A helical surface that mixes acidic side chains with oily and aromatic ones poses a chemical problem: a binder must cover the nonpolar parts without stripping water from charges it cannot pair. The target here was an RNA polymerase sigma factor 70 region 1.1 domain-containing protein from Chloroflexota, possibly just one domain of it, and the binder was a nanobody. All structures and binding effects came from computation, not experiment.

Target sequence: MSEQPSAPHELASPLARLFHIARQQGYLTYDDILAVMPEPDQDLDQLDRLYAALLAAGIPYGDASAFDEGAK

Starting nanobody: QVQLVETGGGLVQAGGSLRLSCAASGNSVISIGMGWYRQAPGKQRELVAAIFIRGSTLYADSVQGRFTISRDNAKNAVYLQMNSLTPEDTAVYFCNAHDLSSGPHYTFGEYWGQGTQVTVSS

Numbering ran sequentially along each chain, without an antibody scheme. The starting design could not be placed confidently on the target.

## Variant 1

Introducing phenylalanine 52 to tyrosine in CDR2 and tyrosine 106 to tryptophan in CDR3 lowered predicted affinity. Both edits enlarged an aromatic side chain, but neither design had a reliable pose, so contacts could not explain the loss.

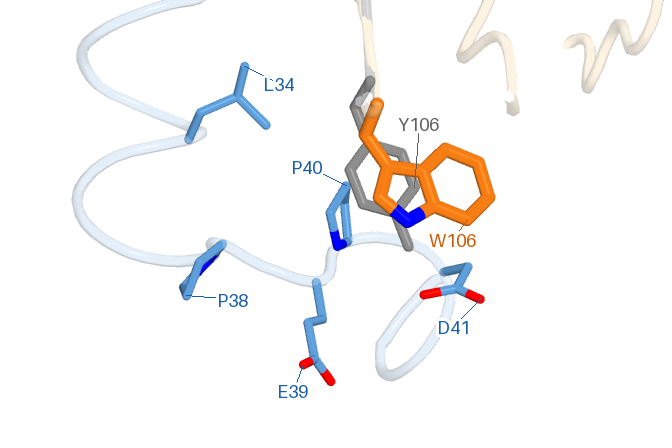
Tyrosine 106 to tryptophan near target Leu34, Pro40 and Asp41, with the old side chain gray, the new one orange and target residues blue. Here and below, any dashes link polar atoms that lie close in one sampled model; some don't hold up in repeat predictions, and the text doesn't count them.

## Variant 2

With isoleucine 53 to arginine and serine 56 to lysine, both in CDR2, predicted binding got better. A credible pose emerged: Arg53 lay against target Leu44 and Asp48, formed a salt bridge with Asp45 and made a backbone hydrogen bond to Asp48. Lys56 only grazed target Ala52. Positive charge plausibly suited this acidic helix, and both edits were carried forward.

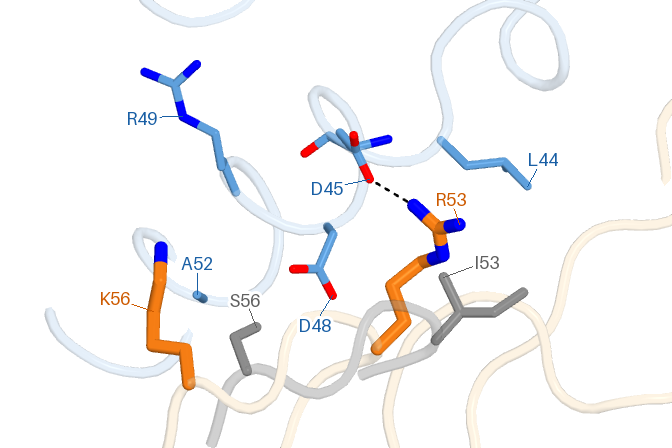
Isoleucine 53 to arginine and serine 56 to lysine beside target Leu44, Asp45, Asp48 and Ala52.

## Variant 3

Tyrosine 106 to leucine and phenylalanine 108 to arginine yielded a binder predicted to grip less firmly than the best design so far. Tyr106 had covered target Leu34 and Glu39 through Asp41, hydrogen bonding to Asp41, while Phe108 had rested on Tyr30, Ile33 and Leu34. The pose became uncertain, perhaps because a charge now faced that nonpolar patch.

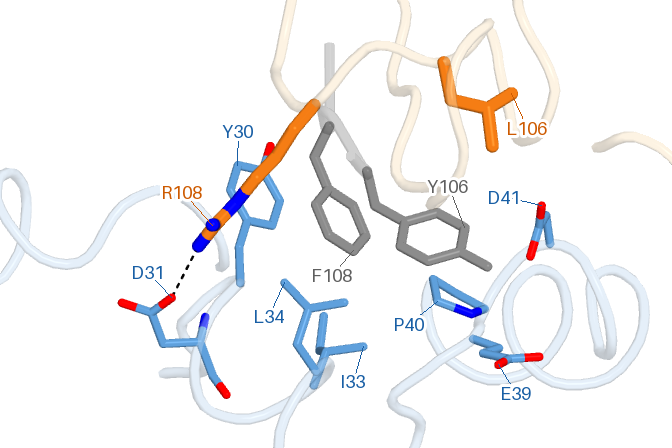
Tyrosine 106 to leucine and phenylalanine 108 to arginine near target Tyr30, Ile33, Leu34 and Asp41.

## Variant 4

The predicted outcome of arginine 54 to glycine and phenylalanine 108 to leucine was essentially no change. Leu108 retained target Tyr30, Ile33 and Leu34, suggesting that an aromatic ring was not essential there, though binder Tyr106 slipped off Leu34. Position 54 went from lying against target Asp45 to brushing Asp48. Neither edit was kept.

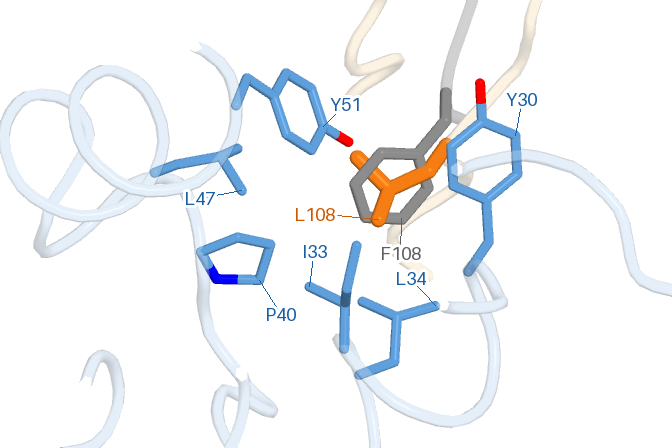
Phenylalanine 108 to leucine among target Tyr30, Ile33 and Leu34.

## Variant 5

When glycine 103 to serine, tyrosine 106 to isoleucine and glutamate 110 to aspartate were engineered into CDR3, the modelled binder was about as tight a partner as before. Positions 103 and 106 lost their hydrogen bonds to target Asp41, and binder Arg53 lost its salt bridge. Ile106 still covered target Pro40 and Asp41, and binder Ser102 gained Asp41, possibly compensating. Position 110 skimmed target Tyr30 either way. The edits were set aside.

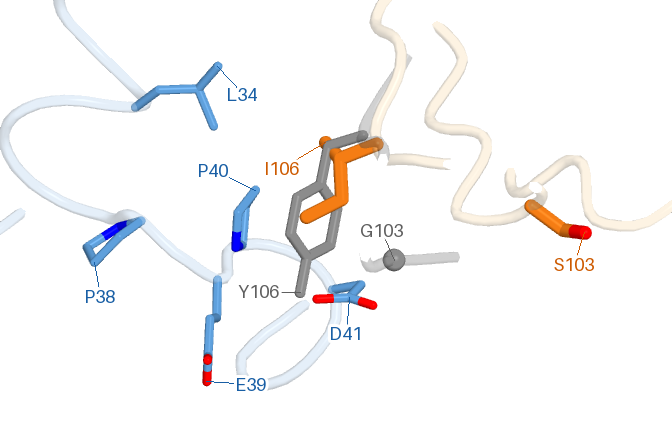
Tyrosine 106 to isoleucine and glycine 103 to serine near target Pro40 and Asp41.

## Variant 6

Once isoleucine 32 to lysine and tyrosine 106 to lysine were in the sequence, predicted affinity was far lower. Ile32, in CDR1, had nestled against target Leu47 and Tyr51, where a charge would probably be costly to bury. Although Lys106 replaced a residue beside target Glu39 and Asp41, no dependable pose remained.

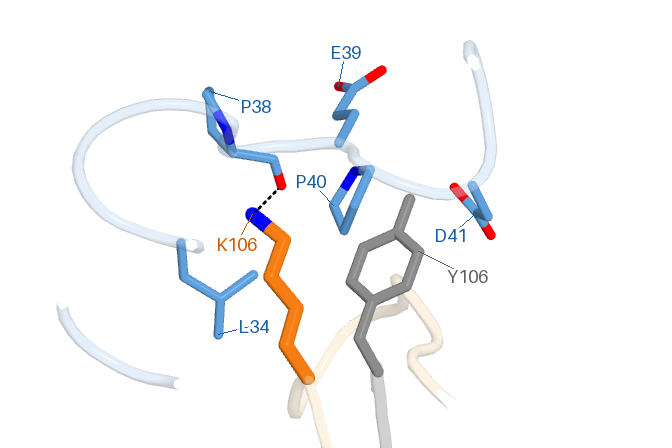
Tyrosine 106 to lysine near target Glu39, Pro40 and Asp41.

## Variant 7

Introducing isoleucine 32 to valine and leucine 100 to alanine reduced predicted affinity. Ile32 had met target Leu47 and Tyr51, and Leu100 in CDR3 had covered Pro40 and Asp41. The variant could not be placed with confidence. Both replacements were nonpolar but shorter, so either may have left a gap.

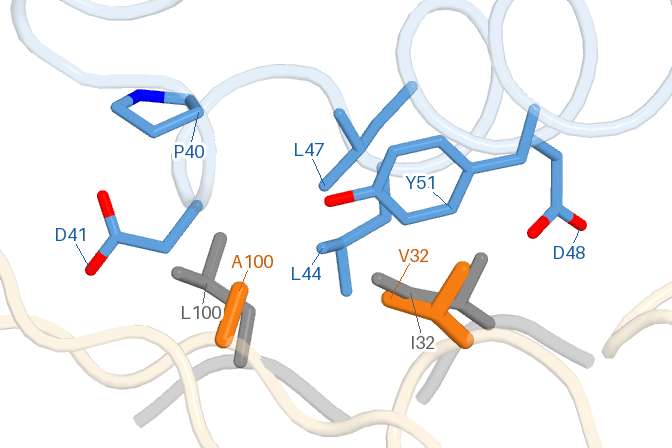
Isoleucine 32 to valine and leucine 100 to alanine near target Pro40, Asp41, Leu47 and Tyr51.

## Variant 8

For arginine 54 to glycine and leucine 58 to valine, predicted binding stayed about where it was. Val58, in CDR2, kept target Leu55 and Ala56 and added Ala52, so this nonpolar stretch seemed to accept a smaller residue. Gly54 gave up target Asp45 and only grazed Asp48, while binder Arg53 lost its salt bridge. Neither edit was adopted.

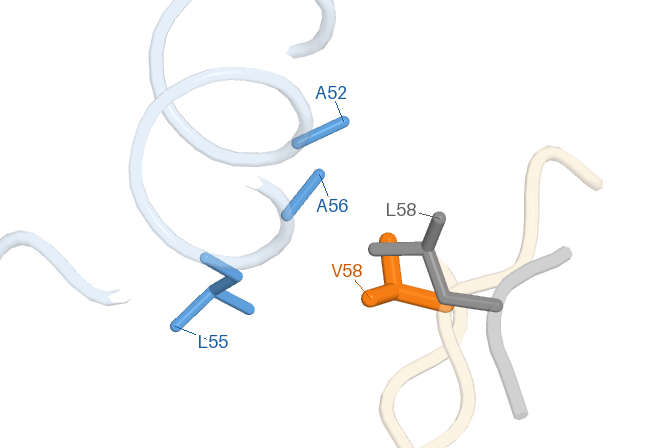
Leucine 58 to valine beside target Ala52, Leu55 and Ala56.

## Variant 9

Arginine 53 to alanine, arginine 54 to asparagine and phenylalanine 108 to histidine yielded a far weaker predicted grip. The arginines facing target Asp45 were gone, a more polar ring replaced the one on Tyr30, Ile33 and Leu34, and the pose became unreliable. Charge pairing and nonpolar cover may both have suffered.

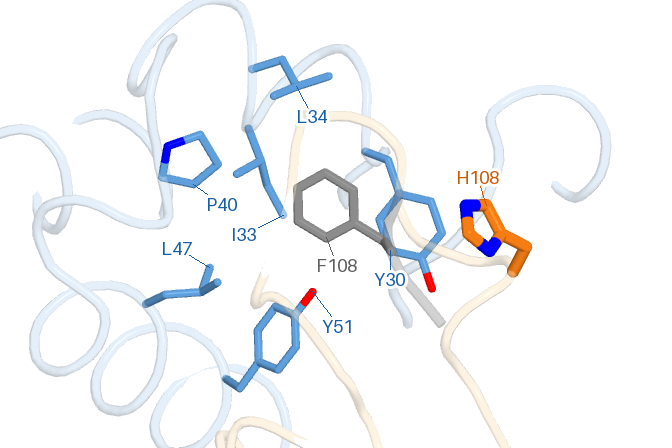
Phenylalanine 108 to histidine near target Tyr30, Ile33 and Leu34, with the variant laid onto the earlier design's pose.

## Variant 10

The outcome of phenylalanine 52 to tyrosine and phenylalanine 108 to tryptophan was a large predicted loss. Phe52 had sat against target Asp48, Tyr51, Ala52 and Leu55, and Phe108 against Tyr30, Ile33 and Leu34. No trustworthy pose survived, suggesting that at least one site had little room for a bigger, more polar ring.

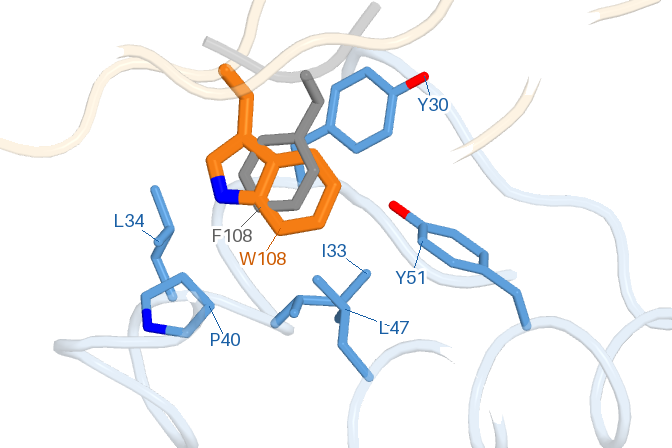
Phenylalanine 108 to tryptophan among target Tyr30, Ile33, Leu34 and Leu47.

## Variant 11

With isoleucine 32 to tryptophan and serine 102 to arginine engineered in, the binder was modelled as a much looser partner, with no convincing pose. Ser102 in CDR3 had only brushed target Asp41, and putting a positive charge there did not save the variant. Tryptophan may have overfilled the space Ile32 occupied against target Leu47 and Tyr51.

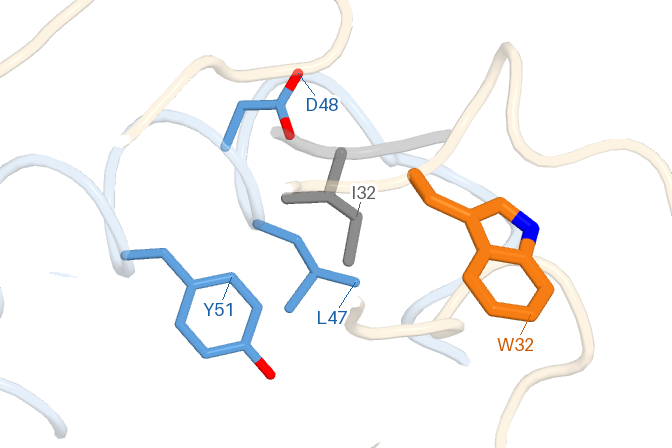
Isoleucine 32 to tryptophan beside target Leu47, Asp48 and Tyr51.

## Variant 12

Once phenylalanine 52 to methionine, lysine 56 to isoleucine and histidine 98 to asparagine were in place, predicted affinity was higher. Where Lys56 had grazed target Ala52, Ile56 settled against Asp48, Arg49 and Ala52. Flexible Met52 kept target Asp48, Tyr51 and Ala52 but released Leu55. Asn98, in CDR3, preserved the histidine's packing on target Tyr51 and Tyr61 and its hydrogen bond to Tyr61.

Binder Phe108 also reached target Pro40 and Leu47, and Arg54 gained a backbone hydrogen bond to Asp48, although Arg53 lost its salt bridge. Closer packing plausibly explained the gain, but no single edit could be credited. All three were carried forward.

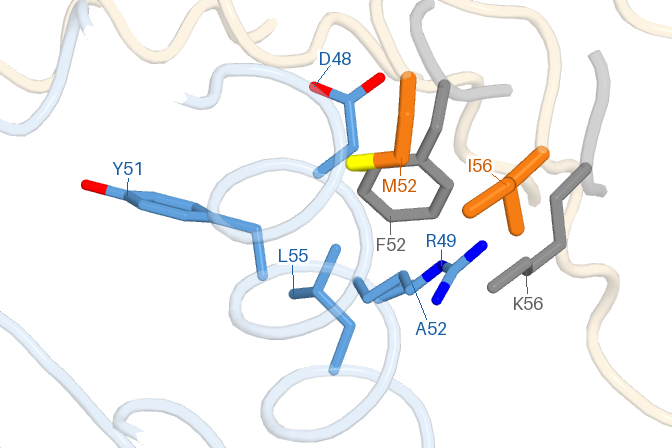
Phenylalanine 52 to methionine and lysine 56 to isoleucine along target Asp48, Arg49, Tyr51 and Ala52.

## Variant 13

Introducing arginine 54 to glycine and threonine 107 to arginine raised predicted affinity. Gly54 surrendered the salt bridge Arg54 had been making with target Asp45 but kept the backbone hydrogen bond to Asp48. Binder Arg53 now paired with both aspartates, while Glu110 lost a hydrogen bond to target Tyr61.

Position 107 in CDR3 had no lasting contact before or after, though its new charge may have favored the acidic target. Gly54 had brought no gain in variants 4 and 8, so any benefit apparently depended on context. Both edits were carried forward.

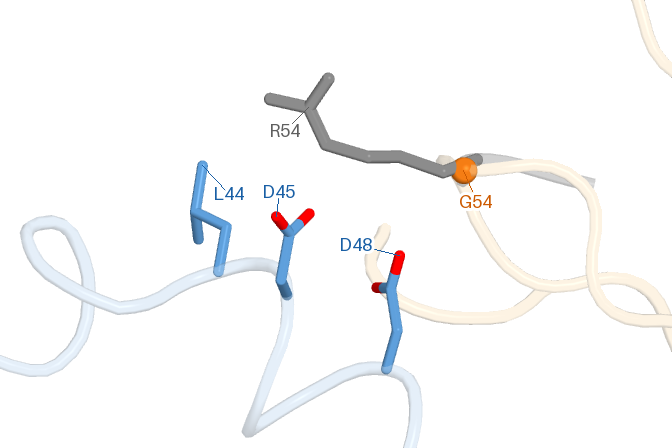
Arginine 54 to glycine beside target Leu44, Asp45 and Asp48.

## Variant 14

When it came to glycine 33 to proline and leucine 58 to valine, predicted binding got much worse. Unlike the glycine, Pro33 in CDR1 touched target Tyr51, and Val58 added Leu55 to Ala52 and Ala56. But the pose shifted: binder Ile32 left target Leu47 and Tyr51, and Ile30 left Leu44. Since Val58 had been tolerated earlier, proline's rigid backbone was the likelier cause.

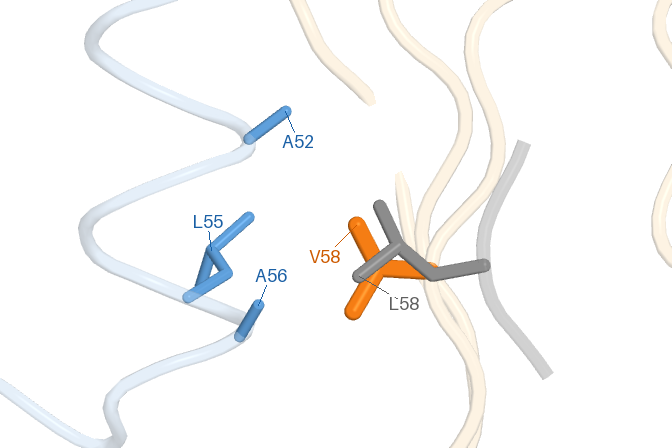
Leucine 58 to valine near target Ala52, Leu55 and Ala56.

## Variant 15

Isoleucine 32 to leucine and phenylalanine 108 to isoleucine yielded a binder expected to grip far less firmly. Leu32 held target Leu47 but lost Tyr51, and Ile108 held Tyr30, Ile33 and Leu34 but lost Pro40 and Leu47. Binder Asn98 left target Tyr51 and Tyr61 and hydrogen bonded to Tyr30. With both replacements nonpolar, shape and reach appeared to matter.

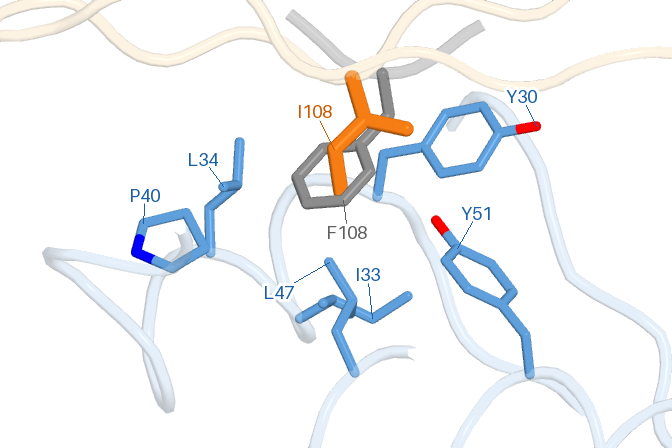
Phenylalanine 108 to isoleucine among target Tyr30, Ile33, Leu34, Pro40 and Leu47.

## Variant 16

The outcome of methionine 52 to arginine and arginine 53 to tyrosine was a steep predicted loss. Arg52 formed a salt bridge with target Asp48 but abandoned Tyr51 and Ala52. Tyr53 lay against target Leu44, Asp45 and Asp48 without the former salt bridges. The pose moved, and binder Ile56 lost target Asp48 and Arg49. The charge's position seemed to matter more than its mere presence.

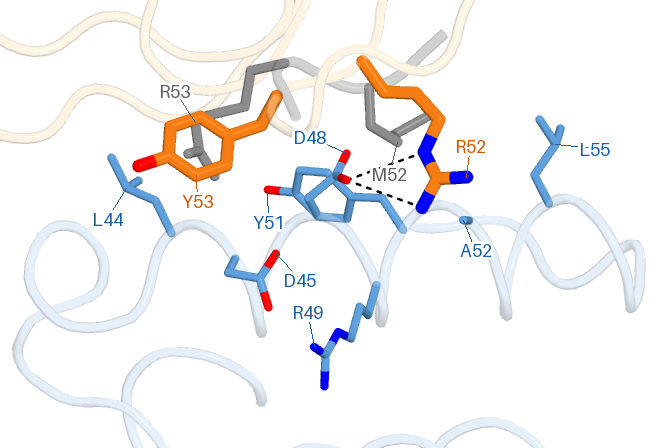
Methionine 52 to arginine and arginine 53 to tyrosine near target Asp45, Asp48, Tyr51 and Ala52.

## Variant 17

With serine 28 to threonine and leucine 58 to valine engineered in, the binder was predicted to be an essentially unchanged partner. Position 28 in CDR1 made no persistent contact either way. Val58 again added target Leu55, as did binder Leu47, without evident benefit. This supported proline as the trouble in variant 14. Neither edit was kept.

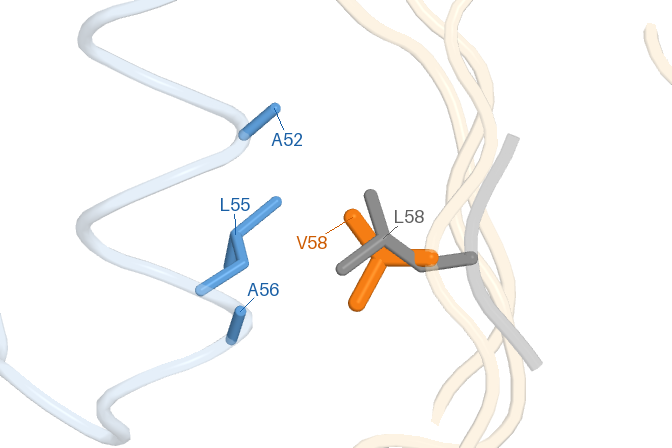
Leucine 58 to valine against target Ala52, Leu55 and Ala56.

## What the predictions favored

Variant 13 was the best overall, with far better predicted binding than the start and a moderately confident interface. It carried Met52, Arg53, Gly54, Ile56, Asn98 and Arg107.

Final nanobody: QVQLVETGGGLVQAGGSLRLSCAASGNSVISIGMGWYRQAPGKQRELVAAIMRGGITLYADSVQGRFTISRDNAKNAVYLQMNSLTPEDTAVYFCNANDLSSGPHYRFGEYWGQGTQVTVSS

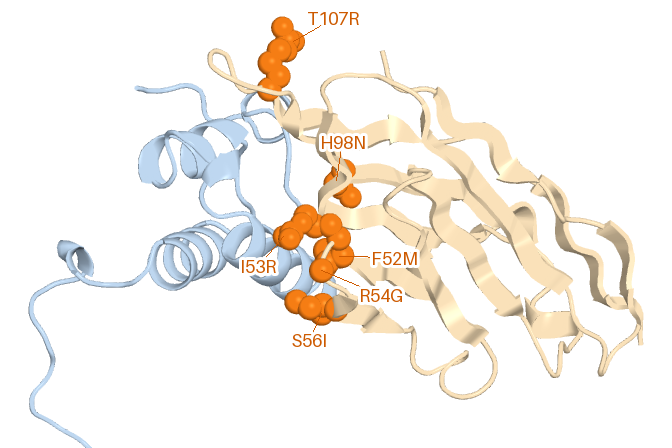
The final complex, with the target pale blue, the binder pale orange and side chains that differ from the start as orange spheres.

The predictions favored fitted nonpolar side chains: binder Ile30 on target Leu44, Ile32 on Leu47 and Tyr51, Leu100 on Pro40, and Phe108 across Tyr30, Ile33, Leu34, Pro40 and Leu47. In CDR2, Met52, Ile56 and leucine or valine at 58 covered the target helix from Asp48 to Ala56.

Among polar contacts, they favored Arg53 facing target Asp45 and Asp48, a backbone hydrogen bond from position 54 to Asp48, and a hydrogen-bonding side chain at 98 for Tyr61. Tyr106 supplied packing and a hydrogen bond at target Asp41, though one variant tolerated isoleucine there.

Edits were always tested in combination, so individual blame remained an inference. The predictions argued against replacing binder Ile32 or Arg53, putting proline at 33, placing tyrosine or arginine at 52, and giving 108 a charged, polar or oversized side chain. Even isoleucine at 108 accompanied a large predicted loss.